# Mutations in an antibody Fv against an AlpA family protein

The target was an AlpA family phage regulatory protein from Methylobacterium.

Target sequence: MSRLAHLNPDLARRCVLGTKDAAAFIGLSVPTLRRMKDRNSIPAPIRLSERRLGWRIGDLSDWLDGRAEGLDWDAVLASRANSNNRNA

Starting Fv, with VH and VL each numbered sequentially: VH: EVQLVESGGGLVQPGGSLRLSCAASGFTFRRSFMSWVRQAPGKGLEWVSLIMGQGFTRYADSVKGRFIISRDNSKNTLYLQMNSLRAEDTAVYYCARIDSSLAMDVWGQGTTVTVSS VL: DIQLTQSPSFLSASVGDRVTITCRASQGIIFVLAWYQQKPGKAPKLLIYGASTLASGVPSRFSGSGSGTEFKLTISSLQPEDFATYYCQQFSDDLLYTFGQGTRLEIK

Computed backbone of the complex, before any changes:
């Protein structure tokens, strides 16, 4: 595994928050989070169970950083794709 | 260089209040998760609280309902509002940065809180 | 709450000794097991994260191992500067941190 140098750097980003905690993390009300989810203006949730949705902290954090820079979520996703291809 | 500097400690009577501050420099504060950890005289480390975003917070049972962690990203400052203070809250209070591994990789020097009549 | 119990709580050893400190968790650790060193009057310093990864600048005589509920910190050849108190720490999916009670390592 030649890329072991970063085994733990992403643990915080992999944590999954339920709807209430995700709303609190990004500073929105739960109803506002649900509206933005329905409009696809925030990261798509992960289905944790039949009735439970979750959001990765890394996606929420990147979304917040994008908002601070005037980027929508699609632009943030494009930016992450470019970063992952740094060995072009 | 990355630095965390606590302030606001002091002597306070039981039932009183005190607000601690932690000034951060040398890193992108708004992207970091932050924590308070305390250590009573001659005792071990006790985790107090964390904040991961503006409203996402967690607290140790011993302080829940009495302490409020907060942050001001425009001032690069972490706060701990301590209310209804008790003698057992007497400790050195450290602020710490939580890195992407979820370990506390940077610590301040601590500020001393003494709760005594 | 996941509780961490360190053993021993106190250890007397000589320079050059190999020492091992054990951290036992009340439940399986999910995300984080870290080790910290603290000298009197100083803030803690991160030694190891992810159970076995050395933090930047930490000497190679320190190593960490373990998984599940049992973890160990080993110092392969004790140096004078290693006499300190050592703490393990966990973080799991309840999003709460817990420290072990500490292990004080003193010169024999």
């Amino acid at each position: 595994m030649s890329r072991l140098a970063h085994l733990n750097p992403d643990l915080a980003r992999r944590c999954v928050l339920g709807t209430k905690d995700a709303a609190a993390f990004i500073g929105l009300s739960v109803p506002t989070l649900r509206r933005m989810k329905d409009r696809n203006s925030i990261p798509a949730p992960i289905r944790l169970s039949e009735r439970r949705l979750g959001w990765r902290i890394g996606d929420l954090s990147d979304w917040l950083d994008g908002r601070a820079e005037g980027l929508d979520w699609d632009a943030v996703l494009a930016s992450r794709a470019n970063s992952n291809n740094r060995n072009a | 260089e990355v630095q965390l500097v606590e302030s606001g400690g002091g002597l306070v009577q039981p039932g009183g209040s005190l607000r601690l501050s932690c000034a951060a420099s040398g890193f992108t504060f708004r992207r970091s998760f932050m924590s308070w950890v305390r250590q009573a005289p001659g005792k071990g480390l006790e985790w107090v609280s964390l904040i991961m975003g503006q409203g996402f917070t967690r607290y140790a049972d011993s302080v829940k309902g009495r302490f409020i962690i907060s942050r001001d990203n425009s001032k690069n400052t972490l706060y701990l509002q301590m209310n209804s203070l008790r003698a057992e809250d007497t400790a050195v209070y450290y602020c710490a940065r939580i890195d992407s591994s979820l370990a506390m990789d940077v610590w301040g020097q601590g500020t001393t809180v003494t709760v005594s009549s | 709450d996941i509780q961490l119990t360190q053993s021993p709580s106190f250890l007397s050893a000589s320079v050059g000794d190999r020492v091992t400190i054990t951290c036992r968790a009340s439940q399986g650790i999910i995300f984080v097991l870290a080790w910290y060193q603290q000298k009197p009057g100083k803030a803690p310093k991160l030694l190891i994260y992810g159970a076995s990864t050395l933090a930047s600048g930490v000497p190679s005589r320190f190593s960490g191992s373990g998984s599940g509920t049992e973890f160990k910190l080993t110092i392969s050849s004790l140096q004078p500067e290693d006499f300190a108190t050592y703490y393990c720490q966990q973080f799991s999916d309840d999003l709460l941190y817990t420290f072990g009670q500490g292990t004080r390592l003193e010169i024999k």

Every structure and outcome here is a computed prediction of the interface, not a laboratory measurement.

Round 1. The VH Gly53Ala + VH Phe56Thr variant was predicted to bind less tightly than the parent, the best design so far and at this point the starting Fv. In the parent's CDR-H2, Phe56 lay against target Leu17, Asp21 and Phe25, while Gly53 only grazed Phe25. The variant could not be placed reliably on the target. Threonine offers less nonpolar surface than phenylalanine, and alanine restricts the backbone more than glycine, so either change could have been responsible.

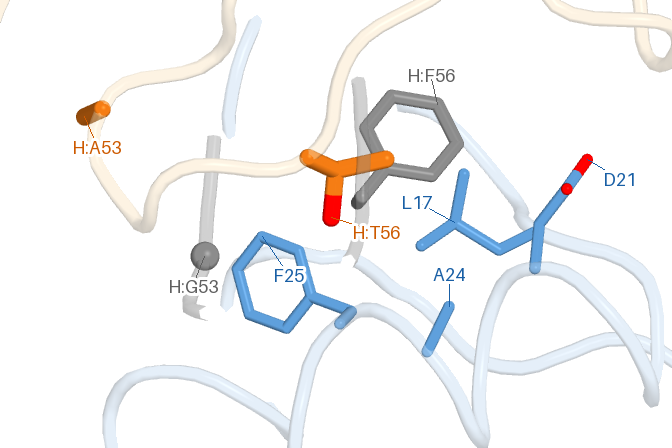
VH Gly53Ala + VH Phe56Thr near target Leu17, Asp21, Ala24 and Phe25, with old side chains in gray, new ones in orange and target residues in blue. The close-ups each come from a single predicted structure, whose polar contacts are dashed; a bond that most other predictions lack is treated as absent in the text.

Round 2. For VH Phe56Tyr + VL Phe31Ile, the modelled interface bound worse. Tyrosine kept the ring that had met target Leu17 and Phe25 but added a hydroxyl, which is costly to bury without a partner. VL Phe31, in CDR-L1, had only brushed target Leu11. No dependable binding arrangement emerged, so the two effects could not be separated.

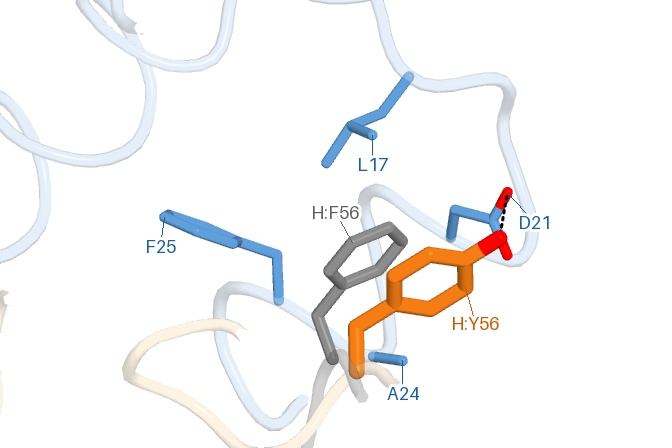
VH Phe56Tyr beside target Leu17, Asp21, Ala24 and Phe25.

Round 3. With VH Phe56Asn + VL Val32Trp, predicted binding was poorer. Asparagine put a polar amide where the ring had covered hydrophobic target residues. Tryptophan added considerable bulk in CDR-L1, where valine had made marginal contact with target Leu11. Either could have unsettled the complex, whose geometry was uncertain.

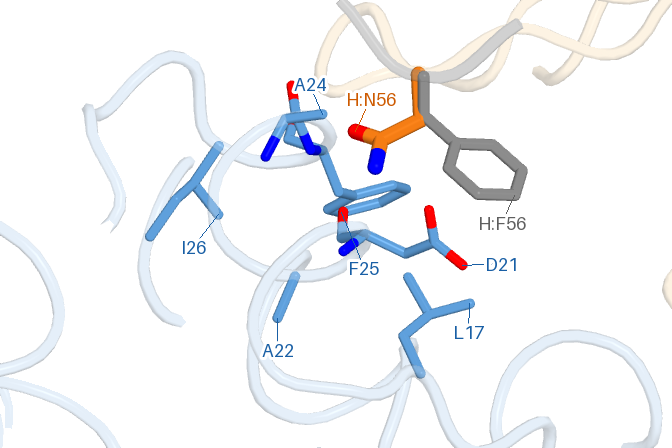
VH Phe56Asn, laid onto the parent's pose, near target Leu17, Asp21, Ala24 and Phe25.

Round 4. Taken alone, VH Ser100Glu was expected to loosen binding. In CDR-H3, Ser100 had hydrogen-bonded to the backbone of target Pro9 and made backbone-to-backbone hydrogen bonds with target Leu11 and Ala12. The variant had no trustworthy pose. A longer, negatively charged side chain probably fitted badly where the two backbones approached so closely.

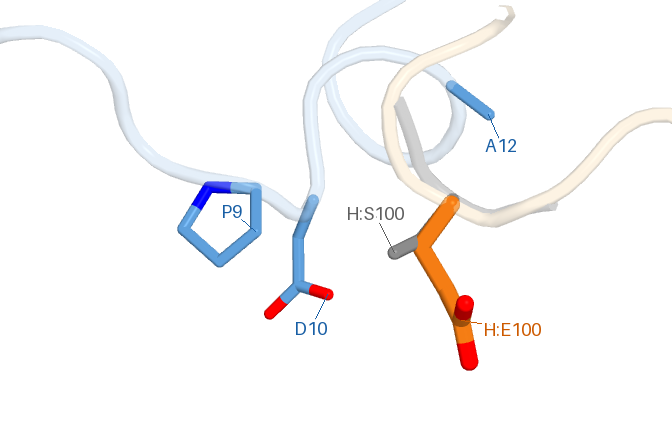
VH Ser100Glu beside target Pro9, Asp10 and Ala12.

Round 5. For VH Phe56Lys + VL Gly50Lys, the computed interface bound worse. Lysine at VH 56 might in principle have paired with target Asp21, but it also brought a charge to the patch around target Leu17 and Phe25. VL Gly50, in CDR-L2, had made no consistent contact. The variant's placement was too uncertain to show what either lysine did.

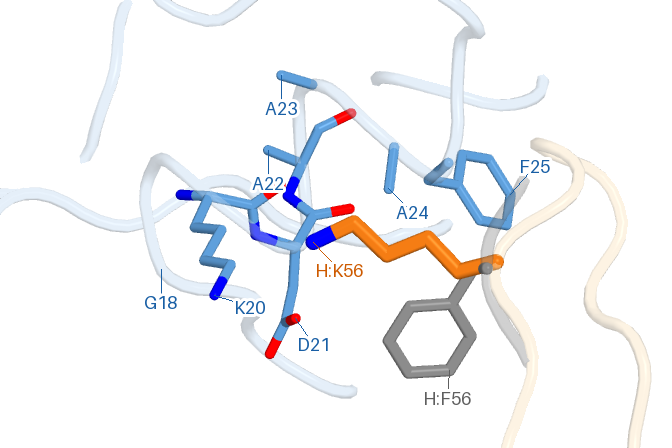
VH Phe56Lys, laid onto the parent's pose, near target Lys20, Asp21, Ala24 and Phe25.

Round 6. When VH Arg31Asn + VH Arg58Asp was made, predicted binding fell. Arg31 in CDR-H1 had formed a salt bridge with target Asp65, and Arg58 in CDR-H2 another with target Asp21. Both positive charges were removed, and one was reversed. Lost charge pairing was a plausible cause, although no reliable complex was available to confirm it.

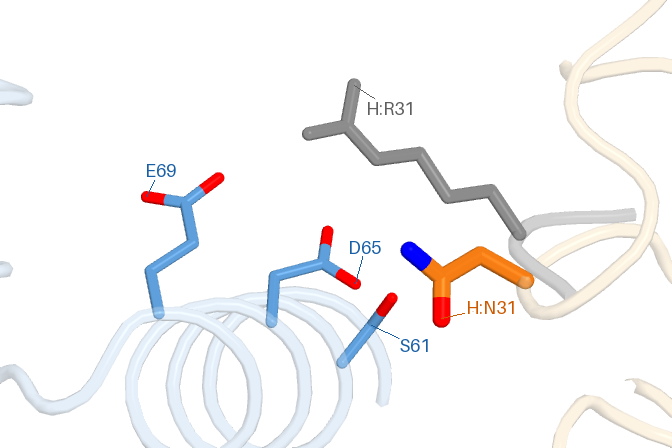
VH Arg31Asn, laid onto the parent's pose, near target Ser61, Asp65 and Glu69.

Round 7. The VH Ser100Asp + VH Ser101Asp variant was predicted to hold the target less tightly than the parent. Ser100 had bonded to the target backbone, and Ser101 had lightly touched target Pro9 and Leu11. The new carboxylates may have been repelled by nearby target Asp10 or been costly to strip of water. The pose remained unresolved.

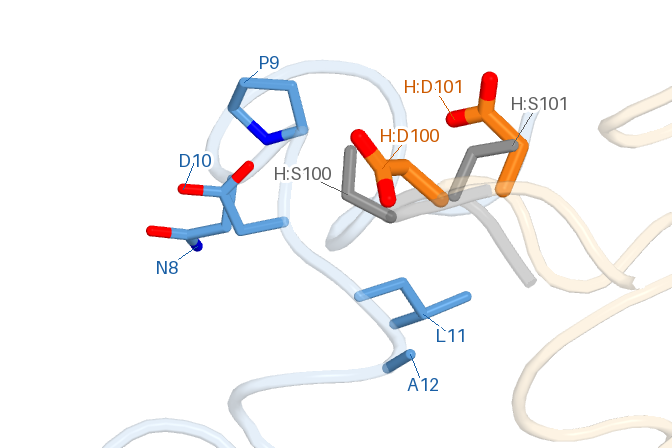
VH Ser100Asp + VH Ser101Asp beside the target segment from Asn8 to Ala12.

Round 8. For VH Phe33Leu + VH Arg58Asn, the modelled interface bound worse. Phe33, in CDR-H1, had rested against Ala12, Phe25 and Ile57, all on target helices. Leucine has a shorter reach, and neutral asparagine could not replace the salt bridge from Arg58 to target Asp21. Either loss might explain why the variant found no convincing position.

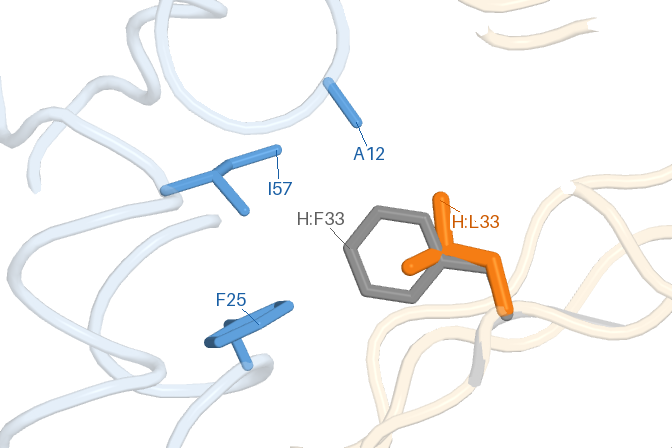
VH Phe33Leu, laid onto the parent's pose, near target Ala12, Phe25 and Ile57.

Round 9. With VH Phe33Leu + VH Phe56Ser, binding was expected to be poorer. This removed both rings that had contacted target Phe25, and small, polar serine could cover little of the neighboring target Leu17. Reduced hydrophobic burial was a reasonable inference, though the modelled arrangement was again unreliable.

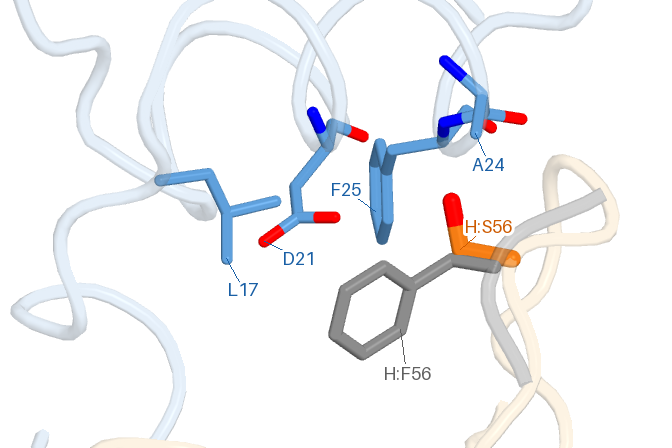
VH Phe56Ser, laid onto the parent's pose, near target Leu17, Asp21, Ala24 and Phe25.

Round 10. The VH Arg58Asp + VH Ser100Thr variant was predicted to bind less tightly. Aspartate put a like charge in place of the partner of target Asp21. Threonine kept serine's hydroxyl but added a methyl branch near the hydrogen bonds to the target backbone. With no secure pose and two changes, threonine could not be judged separately.

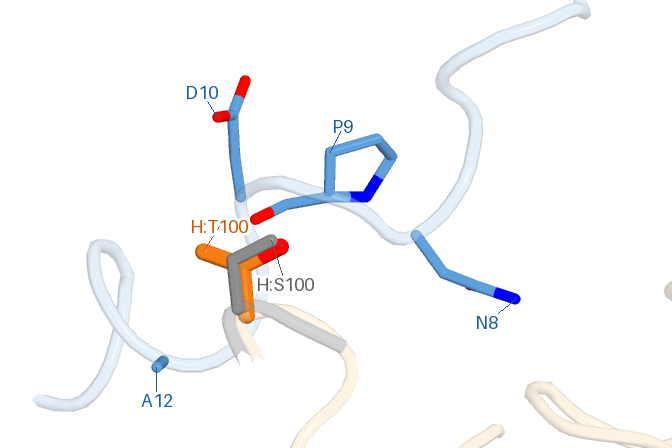
VH Ser100Thr, laid onto the parent's pose, near target Asn8, Pro9, Asp10 and Ala12.

Round 11. For VH Gly53Phe + VL Gly50Ser, the computed interface bound worse. VH Gly53 had just reached target Phe25, and VL Gly50 had no lasting contact. The variant could not be positioned with confidence. As in round 1, VH 53 may have lacked room for a side chain, but both tests included another mutation.

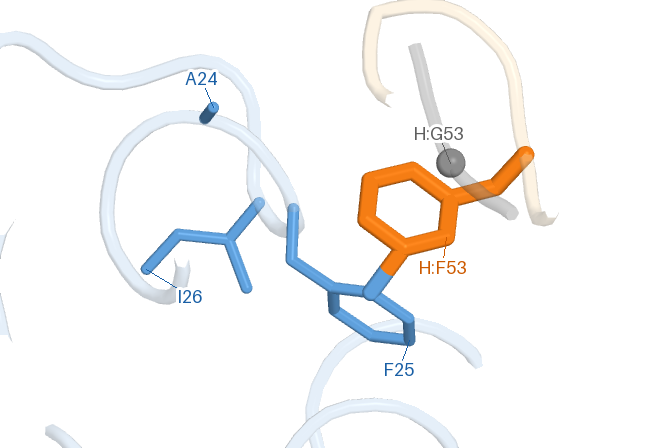
VH Gly53Phe beside target Ala24, Phe25 and Ile26.

Round 12. When VH Phe56Leu was made, predicted binding was far better. Leucine kept the ring's contacts with target Leu17, Asp21 and Phe25 and added target Ala24. Elsewhere, VH Gln54 came to rest against target Gly27, while VH Phe33 lost contact with target Ala12. A compact, branched hydrophobic side chain apparently fitted this helix face better than a flat ring. The earlier replacements at VH 56 had all carried polar or charged groups, though each came with a second mutation. This variant became the parent.

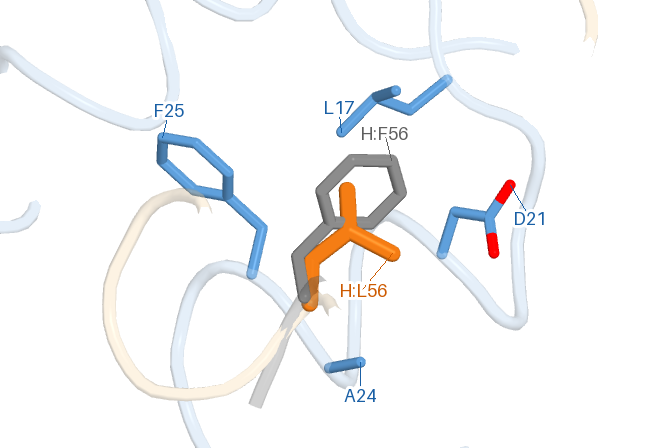
VH Phe56Leu beside target Leu17, Asp21, Ala24 and Phe25.

Round 13. The VH Phe33Leu + VH Asp99Asn variant was predicted to bind far less tightly than the new parent. Phe33 had contacted target Phe25 and Ile57, whereas leucine made no stable contact, and VH Met52 now reached Ile57. In CDR-H3, Asn99 skimmed target Ala12 just as Asp99 had. The contacts pointed to loss of the ring, consistent with rounds 8 and 9, but Phe33Leu was never tested alone.

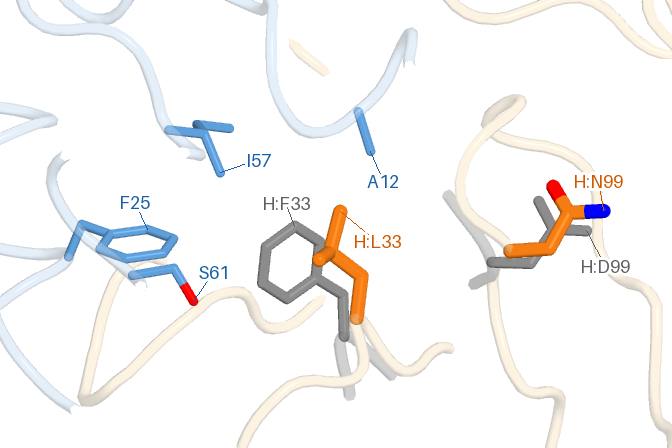
VH Phe33Leu + VH Asp99Asn near target Ala12, Phe25, Ile57 and Ser61.

Round 14. For VL Leu95Tyr, the modelled interface bound worse. Leu95, in CDR-L3, had only grazed target Leu17 and Asp21. Tyrosine lay against Leu17 and hydrogen-bonded to the backbone of target Val16. These gains did not explain the outcome, a reminder that added contacts need not improve a design.

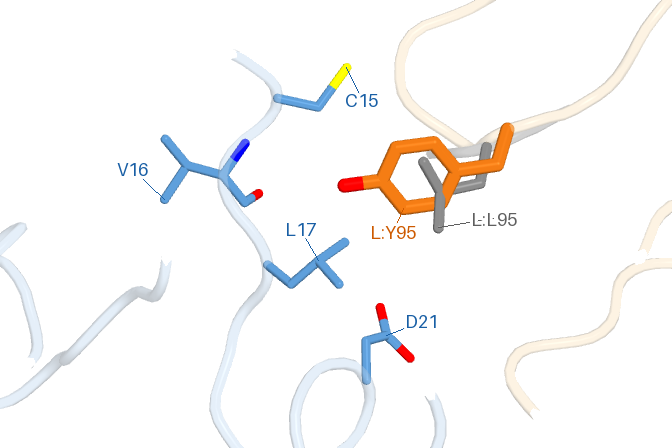
VL Leu95Tyr beside target Cys15, Val16, Leu17 and Asp21.

Round 15. With VH Gly55Arg + VH Ser101Asn, binding was expected to be better. Arg55 retained glycine's backbone-to-backbone hydrogen bond with target Ala24 and added contact with Gly27, in the target loop just beyond that helix. Asn101 remained peripheral, brushing target Asp10 as well as Pro9 and Leu11. Wider coverage at either edge may have helped, so neither mutation could take sole credit. Both were carried into the parent.

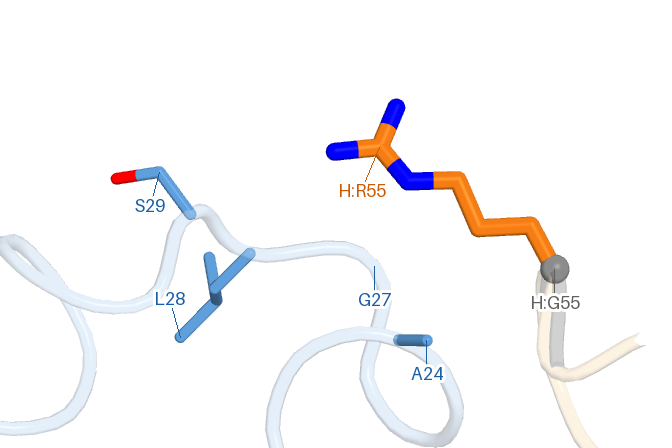
VH Gly55Arg beside target Ala24, Gly27, Leu28 and Ser29.

Round 16. The VH Met52Leu + VL Leu95Asn variant was predicted to bind far less tightly than the parent. Leu52, in CDR-H2, contacted target Phe25 as methionine had. Asn95 kept a faint contact with target Leu17 and lost the one with Asp21. Such small contact changes did not account for so large a drop, and the parent was retained.

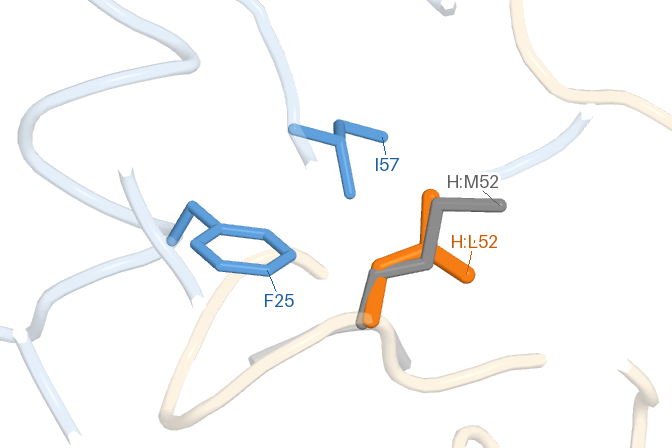
VH Met52Leu beside target Phe25 and Ile57.

The best design overall came from round 15 and carried VH Gly55Arg + VH Phe56Leu + VH Ser101Asn. Its interface was modelled with confidence, and its predicted binding was far better than that of the starting Fv.

Final Fv: VH: EVQLVESGGGLVQPGGSLRLSCAASGFTFRRSFMSWVRQAPGKGLEWVSLIMGQRLTRYADSVKGRFIISRDNSKNTLYLQMNSLRAEDTAVYYCARIDSNLAMDVWGQGTTVTVSS VL: DIQLTQSPSFLSASVGDRVTITCRASQGIIFVLAWYQQKPGKAPKLLIYGASTLASGVPSRFSGSGSGTEFKLTISSLQPEDFATYYCQQFSDDLLYTFGQGTRLEIK

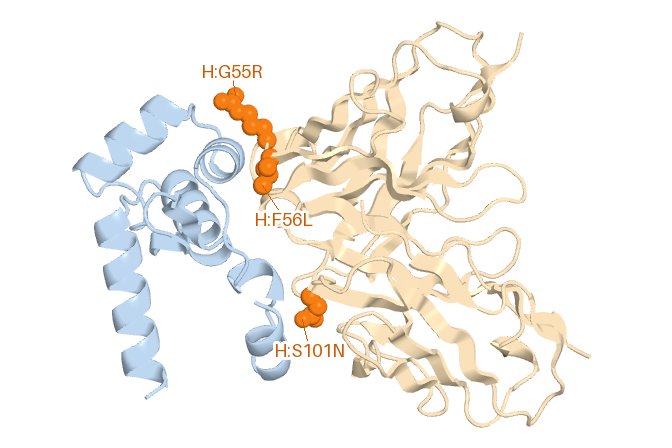
The final complex, with the target in pale blue, the binder in pale orange and the side chains that differ from the start as orange spheres.

The predictions favored a hydrophobic center around target Phe25. Leucine at VH 56 covered target Leu17, Asp21, Ala24 and Phe25, and was the only mutation shown to help by itself. VH Phe33 and Met52 also met Phe25, with Phe33 reaching target Ile57. At the margins, VH Leu102 lay against target Leu11 and Ala12, and VL Phe31 against target Cys15.

Around that center, the favored design placed positive charges opposite target aspartates: VH Arg30 and Arg31 with Asp65, and VH Arg58 with Asp21. Backbone hydrogen bonds joined VH Ser100 to target Leu11 and Ala12, VH Arg55 to target Ala24, and VH Gln54 to target Phe25. Gln54 also contacted target Ile26, Gly27 and Leu64.

The predictions argued most directly against glutamate at VH 100 and tyrosine at VL 95, favoring a small serine and a leucine there. More tentatively, because the mutations came in pairs, they disfavored polar or charged side chains at VH 56, leucine at VH 33 or 52, a side chain at VH 53, and removal of the arginines facing the target's aspartates.